# Antibody Fv variants against a bacterial GIY-YIG domain-containing protein

Target, a bacterial GIY-YIG domain-containing protein: MKQGYVYIMSNHSRSTLYIGVTSNLERRILEHKSSTGSKFTTHYHLTDLLYYEPVEGMENAIRREKQLKAWHREWKWTLINAENPDLKDLSVGWFTEKEIQEYSRNANGRSP

Starting Fv, numbered sequentially along each chain: VH: EVTLKESGPALVKPTQTLTLTCTFSGFSFSTGFNTVGWIRQPPGKALEWLANIEDKDEKTYNPSLKNRLTISKDTSKNQVVLTMTNMDPVDTATYYCARIRFFRVVVWGQGTMVTVSS VL: DIQMTQSPSSLSASVGDRVTITCLASEDIDRYLAWYQQKPGKAPKLLIYAADRLASGVPSRFSGSGSGTDYTLTISSLQPEDFATYYCQQTHDDSLTFGGGTKVEIK

Here is the predicted structure of the unmutated complex.
């Protein structure tokens, strides 16, 4: 049985939100921090994790992600503020600088 | 330095419930995203994963043993507890507590041998 | 569940030999594979992650390779301290699955 996560990233100024879904939250957040995530999150420097929730089953996680993407901007902020009122990067302390740097150099060890 | 230490009974009778406690140091559930799990190894046999628990109390279990396993944590004590019901002699094994990152075991406890016999 | 098939189950080799151990996954695991070394009476120790990345403190004679379903651990010049059992493990999903192990005996 495969667990999923729905999560929300933001930039430093908190002006932009990105909603994603993944089966491996640690790896996905590392990708975002090492500029090896999506083209959108890399371009807008969306490295700060504002919210995440576990979801049982990837089908359900994808459905939840689509639901959140369709929400009004105000509702997304209400969700975030309920658990993270200070809008902190929840992933502080998850990775060492060495891990981030190593992942950046090896992100596409299978190419570009 | 990250360490994990298993504690519990060395001998359990068939049908009894096994309770194992893992006490760890060098990280905590309150200071980041952390996963702790249990893996066992019967004497002379391969490793078998049992269960994981992570920061938001998300739990995953080996499907073949799911009905017999319960994992829980006590964040304030840096402890993880595994219970396994209806023990049988085939469950005789060394039981390891482990720190897991990116679905791999990065630190193993020393292990505790549990013998199931009458 | 992703099944991991390891071969051989055991082997004997001399000091200085090149040793190769294989691991087959039942489906594509996109290089999310770890290797562990376990000496008798001790806990396993992480050797390689992400198919080809050496863990901290692991000698350079150890290397990993592979993609898709087929993966290999190589010891380029076997040393006496490499006498151990080696396990692969898929790290692709949260149902951690180990191979059956390969016992390396020095002869």
């Amino acid at each position: 049985m495969k667990q999923g996560y729905v999560y929300i990233m933001s930039n430093h100024s908190r002006s932009t939100l990105y909603i994603g879904v993944t089966s491996n939250l640690e790896r996905r957040i590392l990708e975002h921090k090492s500029s090896t995530g999506s083209k959108f999150t890399t371009h807008y420097h969306l490295t700060d994790l504002l919210y995440y929730e576990p979801v049982e089953g990837m089908e359900n996680a994808i459905r939840r992600e689509k639901q959140l993407k369709a929400w009004h901007r105000e509702w997304k902020w209400t969700l975030i503020n309920a658990e993270n009122p200070d809008l902190k990067d929840l992933s502080v302390g998850w990775f060492t600088e060495k891990e981030i740097q190593e992942y950046s150099r090896n992100a596409n060890g299978r190419s570009p | 330095e990250v360490t994990l230490k298993e504690s519990g009974p060395a001998l359990v009778k068939p049908t009894q419930t096994l309770t194992l406690t893992c006490t760890f140091s060098g990280f905590s559930f309150s200071t980041g995203f952390n996963t702790v799990g249990w893996i066992r190894q019967p004497p002379g046999k391969a490793l078998e994963w049992l269960a994981n628990i992570e920061d938001k109390d998300e739990k995953t279990y080996n499907p073949s043993l799911k009905n017999r396993l319960t994992i829980s944590k006590d964040t304030s004590k840096n402890q993880v507890v595994l219970t396994m019901t209806n023990m049988d002699p085939v469950d005789t094994a060394t039981y390891y507590c482990a720190r897991i990152r990116f679905f791999r075991v990065v630190v193993w406890g020393q292990g505790t041998m549990v013998t199931v016999s009458s | 569940d992703i099944q991991m098939t390891q071969s051989p189950s055991s082997l004997s080799a001399s000091v200085g030999d090149r040793v190769t151990i294989t691991c087959l996954a039942s489906e594509d695991i996109d290089r999310y594979l770890a290797w562990y070394q376990q000496k008798p009476g001790k806990a396993p120790k992480l050797l390689i992650y992400a198919a080809d990345r050496l863990a901290s403190g692991v000698p350079s004679r150890f290397s990993g390779s592979g993609s898709g379903t087929d993966y290999t651990l190589t010891i380029s010049s076997l040393q006496p301290e490499d006498f151990a059992t080696y396990y692969c493990q898929q790290t692709h999903d949260d149902s951690l699955t180990f191979g059956g192990g390969t016992k390396v005996e020095i002869k």

Every structure and binding outcome described here is a computational prediction, not a measurement.

## 1. Heavy-chain Phe102→Val

Phe102 in CDR-H3 lies against target Glu26, Arg27 and Phe95, and its backbone hydrogen-bonds to Glu26. Valine is predicted to be damaging relative to the starting baseline. The variant cannot be placed reliably, but a small branched side chain probably cannot cover the surface that the ring does.

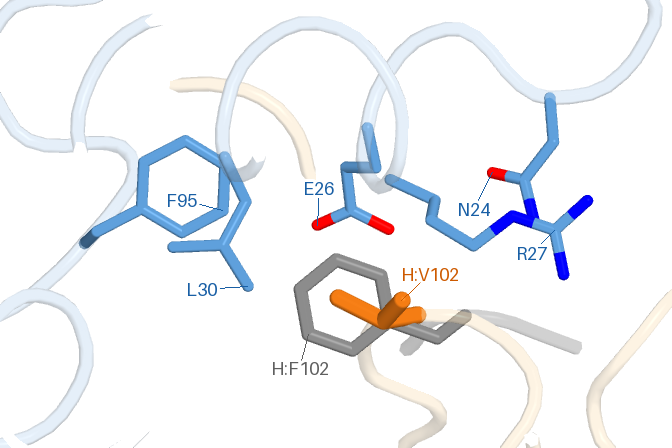
Heavy-chain Phe102→Val near target Glu26, Arg27 and Phe95, with the old side chain gray, the new one orange and target residues blue. Throughout, dashed lines are the polar contacts of just the one model drawn; only those that persist from model to model count as bonds in the text.

## 2. Heavy-chain Phe33→Lys

In CDR-H1, Phe33 nestles among target Leu25, Glu26, Tyr52 and Trp94. The mutation is predicted to be damaging. No dependable binding mode emerges, plausibly because this largely hydrophobic patch is a poor home for a charge.

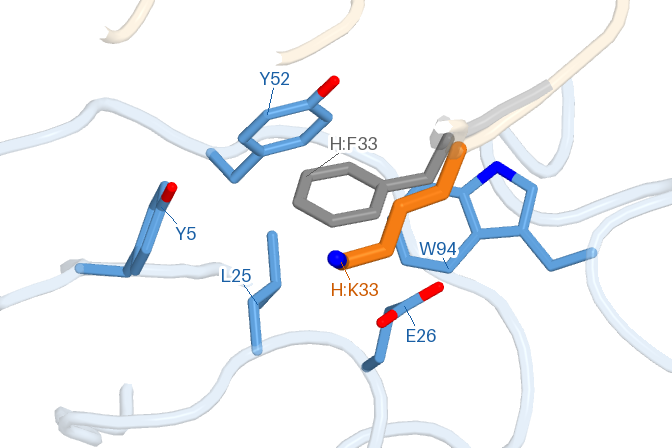
Heavy-chain Phe33→Lys, overlaid on the baseline pose, with target Leu25, Glu26, Tyr52 and Trp94.

## 3. Light-chain Arg53→Tyr

Arg53 in CDR-L2 hydrogen-bonds to the backbone of target Asn106. On this baseline, tyrosine is predicted to be damaging. The modelled complex is too uncertain to show new contacts or explain why.

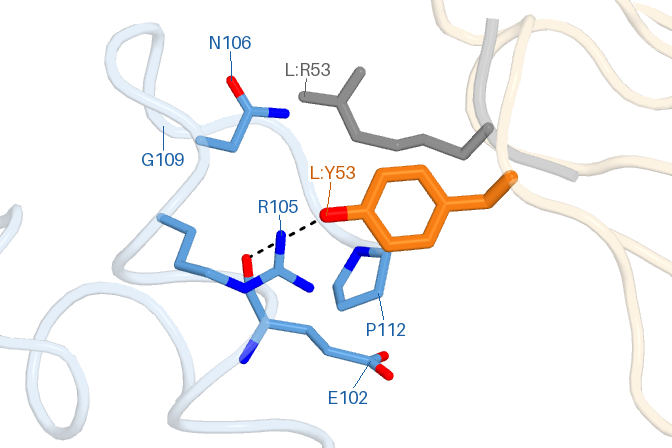
Light-chain Arg53→Tyr near target Glu102, Arg105 and Asn106.

## 4. Heavy-chain Lys56→Arg

Lys56 in CDR-H2 rests on target Tyr52, hydrogen-bonds to its backbone and forms a salt bridge with target Glu83. Arginine keeps the charge, yet is predicted to be damaging. Its contacts are unresolved, though the broader guanidinium group may fit poorly where lysine's compact amine serves two partners.

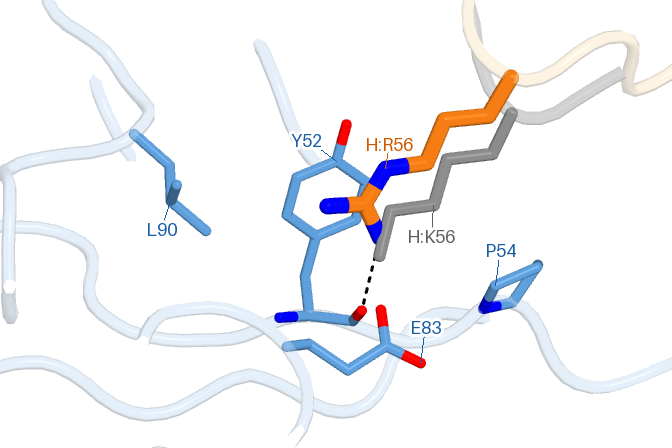
Heavy-chain Lys56→Arg beside target Tyr52, Pro54 and Glu83.

## 5. Light-chain Tyr49→Phe

Framework residue Tyr49 only grazes target Glu102. Removing its hydroxyl is predicted to be damaging. The variant has no trustworthy placement, and so slight an original contact does not explain the result.

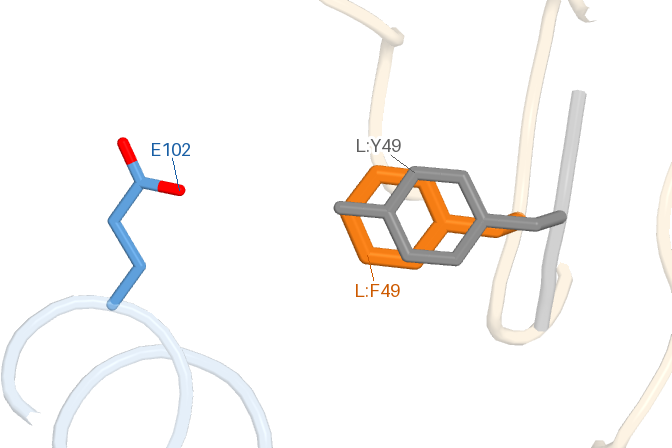
Light-chain Tyr49→Phe with target Glu102.

## 6. Heavy-chain Lys56→Ile

This mutation replaces the lysine that links target Tyr52 and Glu83. It is predicted to be damaging. The docking is uncertain, but isoleucine's side chain can supply neither the hydrogen bond nor the salt bridge, which is the likely cost.

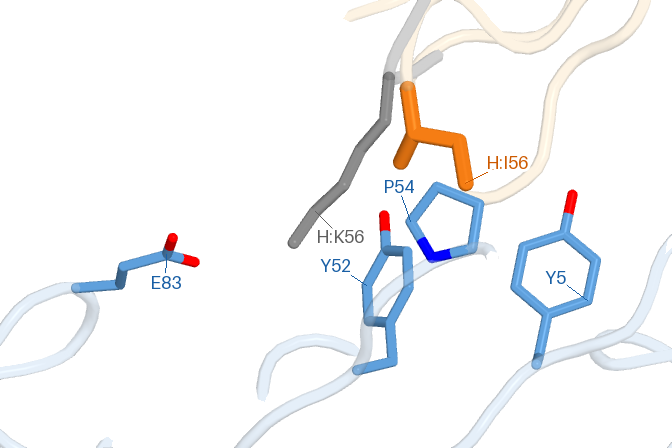
Heavy-chain Lys56→Ile, overlaid on the baseline pose, with target Tyr52, Pro54 and Glu83.

## 7. Heavy-chain Asp55→Asn

Asp55 in CDR-H2 makes only marginal contact with target Tyr52. Asparagine is predicted to be strongly advantageous, and this variant becomes the baseline.

Asn55 touches Tyr52 just as lightly, while elsewhere the backbone of light-chain Thr91 gains a hydrogen bond to target Arg27. The local contacts do not explain so large an effect. One possibility is that removing a negative charge next to heavy-chain Lys56 helps that lysine engage target Glu83.

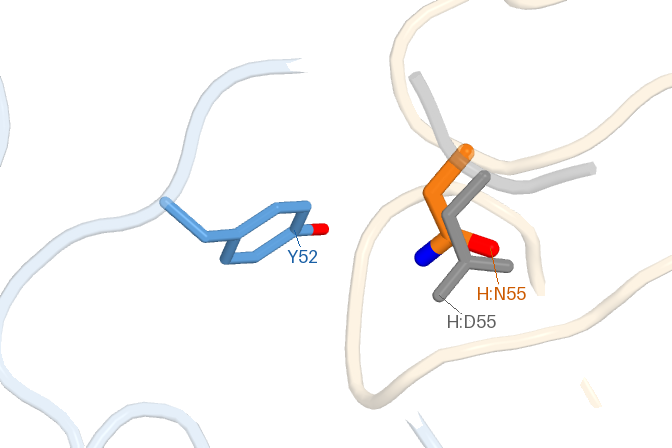
Heavy-chain Asp55→Asn beside target Tyr52.

## 8. Light-chain Tyr32→Pro

Tyr32 in CDR-L1 leans against target Arg27. Compared with the new baseline, proline is predicted to be severely damaging. No reliable complex is obtained. Proline removes an aromatic surface suited to arginine and may also distort the loop.

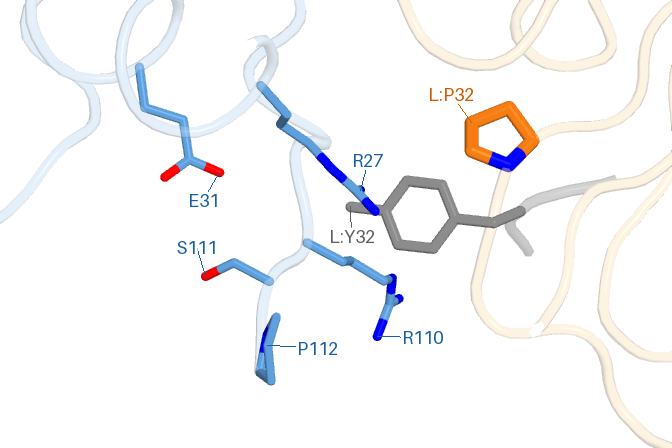
Light-chain Tyr32→Pro near target Arg27, Glu31 and Arg110.

## 9. Heavy-chain Glu58→Val

Glu58 in CDR-H2 sits against target Gln3 and Pro54. The change to valine is predicted to be advantageous and joins Asn55 in the baseline.

Val58 keeps both contacts, although heavy-chain Phe33 loses one with target Tyr5. Glutamate makes no salt bridge here, so a compact nonpolar group probably provides the same packing without the cost of partly burying a charge.

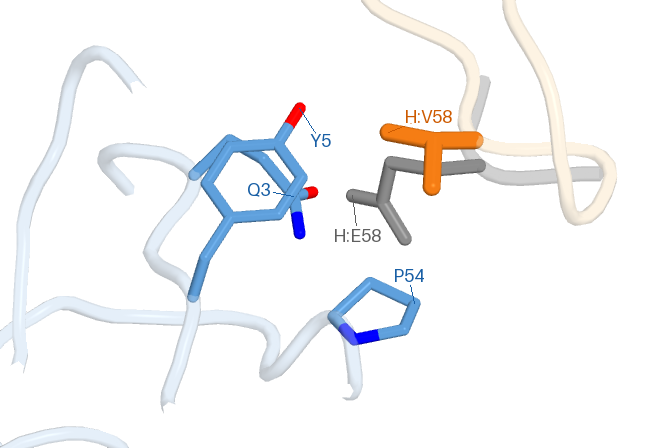
Heavy-chain Glu58→Val with target Gln3, Tyr5 and Pro54.

## 10. Light-chain Ala55→Glu

Ala55 in CDR-L2 has no consistent contact with the target. Glutamate is predicted to be tolerated, with no real change, so the baseline keeps alanine. The new side chain also finds no steady partner, which probably explains the indifference.

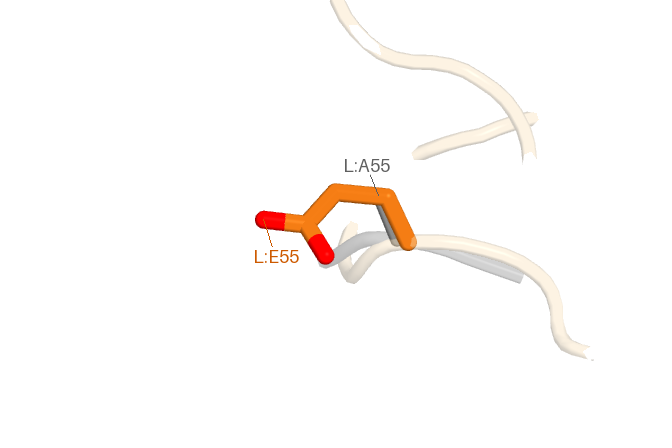
Light-chain Ala55→Glu, with no target residue near enough to draw.

## 11. Light-chain Arg31→Asp

Arg31 in CDR-L1 touches target Arg110, bringing two positive charges together. Reversing the charge is predicted to be tolerated but neutral, and is not carried forward. Asp31 keeps the contact and adds a salt bridge to Arg110. That residue lies in a loop near the end of the target sequence, where mobility and water may make an ion pair worth little.

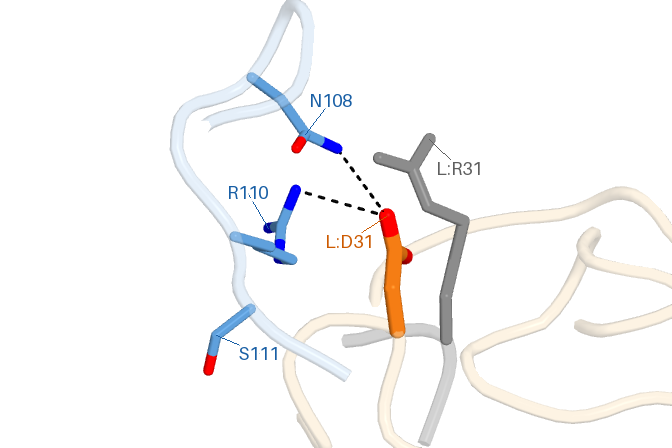
Light-chain Arg31→Asp near target Asn108, Arg110 and Ser111.

## 12. Heavy-chain Lys56→Val

In the current baseline, Lys56 contacts target Pro54 as well as Tyr52 and Glu83. Valine here is predicted to be strongly damaging.

Val56 retains only the packing against Tyr52. Heavy-chain Phe33 also loses Tyr52, and heavy-chain Arg101 loses its hydrogen bond to the backbone of target Trp94, while light-chain Asp93 gains contact with target Lys2. These shifts suggest that lysine's polar bonds help seat the neighboring loops too.

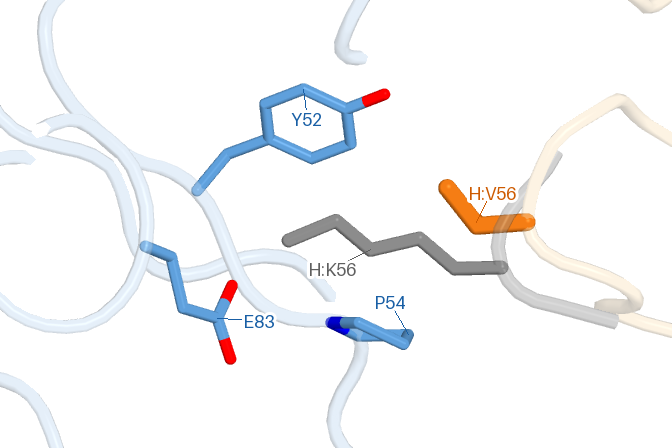
Heavy-chain Lys56→Val beside target Tyr52, Pro54 and Glu83.

## 13. Heavy-chain Val58→Tyr

Val58 lies on target Gln3 and Pro54. Enlarging it to tyrosine is predicted to be damaging. Tyr58 keeps both contacts and hydrogen-bonds to Gln3, which light-chain Asp94 now also touches, but heavy-chain Lys56 loses contact with Pro54. The ring may disturb that lysine enough to outweigh the added bond.

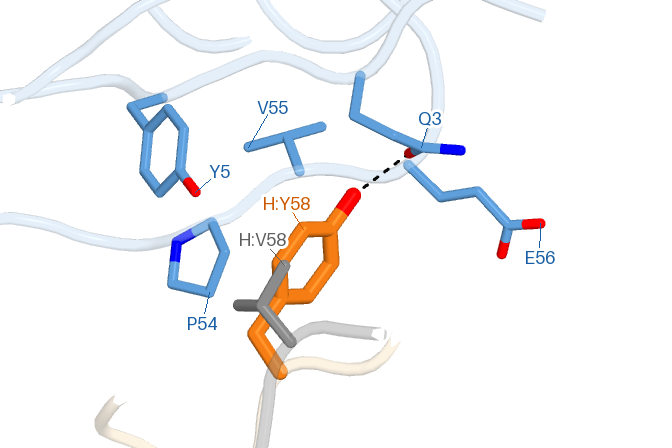
Heavy-chain Val58→Tyr near target Gln3, Tyr5 and Pro54.

## 14. Heavy-chain Glu54→Val

Glu54 in CDR-H2 both packs against and hydrogen-bonds to target Tyr5. Valine is predicted to be tolerated without benefit, and the baseline stands. Val54 only brushes Tyr5, but heavy-chain Phe33 regains contact with that ring, perhaps offsetting the loss.

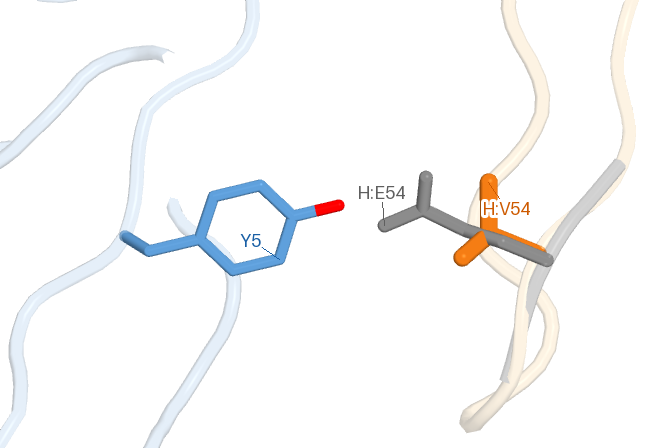
Heavy-chain Glu54→Val with target Tyr5.

## 15. Light-chain Arg53→Tyr

The mutation from variant 3 returns on a baseline carrying heavy-chain Asn55 and Val58, where light-chain Arg53 hydrogen-bonds to target Asn106. This time it is predicted to be tolerated, making little difference, and arginine stays. Tyr53 also hydrogen-bonds to Asn106. An interface better supported elsewhere may absorb a change that the starting design cannot.

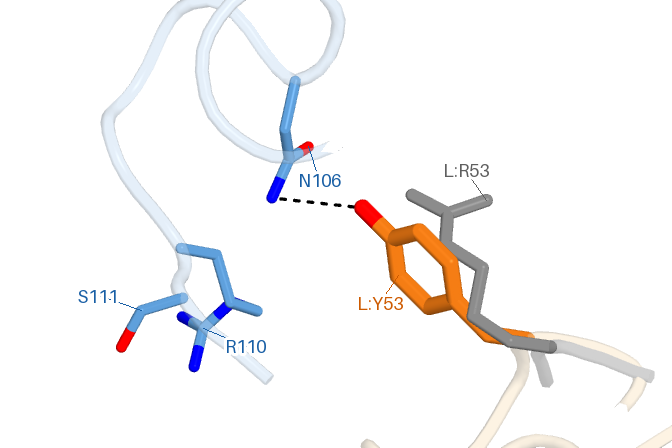
Light-chain Arg53→Tyr near target Asn106, Arg110 and Ser111.

## 16. Heavy-chain Glu54→Met

Methionine replaces the glutamate that hydrogen-bonds to target Tyr5. The swap is predicted to be tolerated, about level with the baseline, and is not kept. Met54 hardly reaches Tyr5. Together with the valine variant, this suggests that the hydrogen bond adds little net benefit.

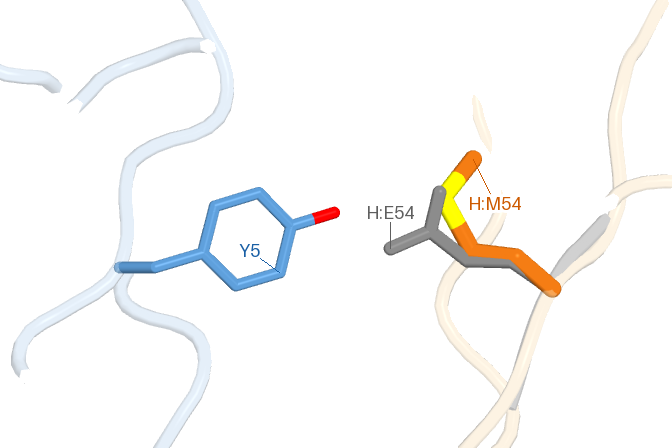
Heavy-chain Glu54→Met with target Tyr5.

## Final design and what the predictions favor

The best design is variant 9, carrying heavy-chain Asp55→Asn + Glu58→Val. Its interface is modelled with confidence, and the pair is predicted to be strongly advantageous over the start.

Final Fv: VH: EVTLKESGPALVKPTQTLTLTCTFSGFSFSTGFNTVGWIRQPPGKALEWLANIENKDVKTYNPSLKNRLTISKDTSKNQVVLTMTNMDPVDTATYYCARIRFFRVVVWGQGTMVTVSS VL: DIQMTQSPSSLSASVGDRVTITCLASEDIDRYLAWYQQKPGKAPKLLIYAADRLASGVPSRFSGSGSGTDYTLTISSLQPEDFATYYCQQTHDDSLTFGGGTKVEIK

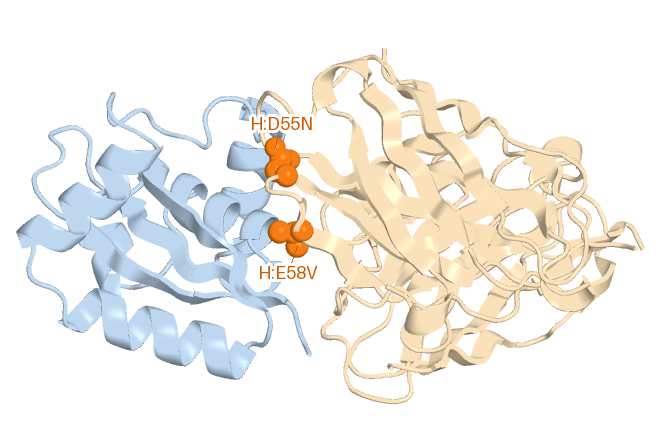
The whole final complex, with the target pale blue, the Fv pale orange and heavy-chain Asp55→Asn + Glu58→Val as orange spheres.

The predictions favor an aromatic core: heavy-chain Phe33 on target Leu25, Tyr52 and Trp94, heavy-chain Phe102 on target Glu26, Arg27, Leu30 and Phe95, and light-chain Tyr32 on target Arg27. Heavy-chain Arg101 adds modelled salt bridges to target Glu26 and Glu99, though no variant tests it.

In CDR-H2, they favor lysine at heavy-chain position 56 to reach target Glu83 and the Tyr52 backbone, with neutral asparagine at 55 and compact valine at 58. Heavy-chain position 54 and light-chain positions 31, 53 and 55 accept the mutations tried on the final baseline, without gain.

The predictions argue against replacing the core aromatics or heavy-chain Lys56, even with arginine in the latter case. They also disfavor acidic side chains at heavy-chain 55 and 58, a bulky ring at 58 and, at least in the starting design, removal of the light-chain Tyr49 hydroxyl.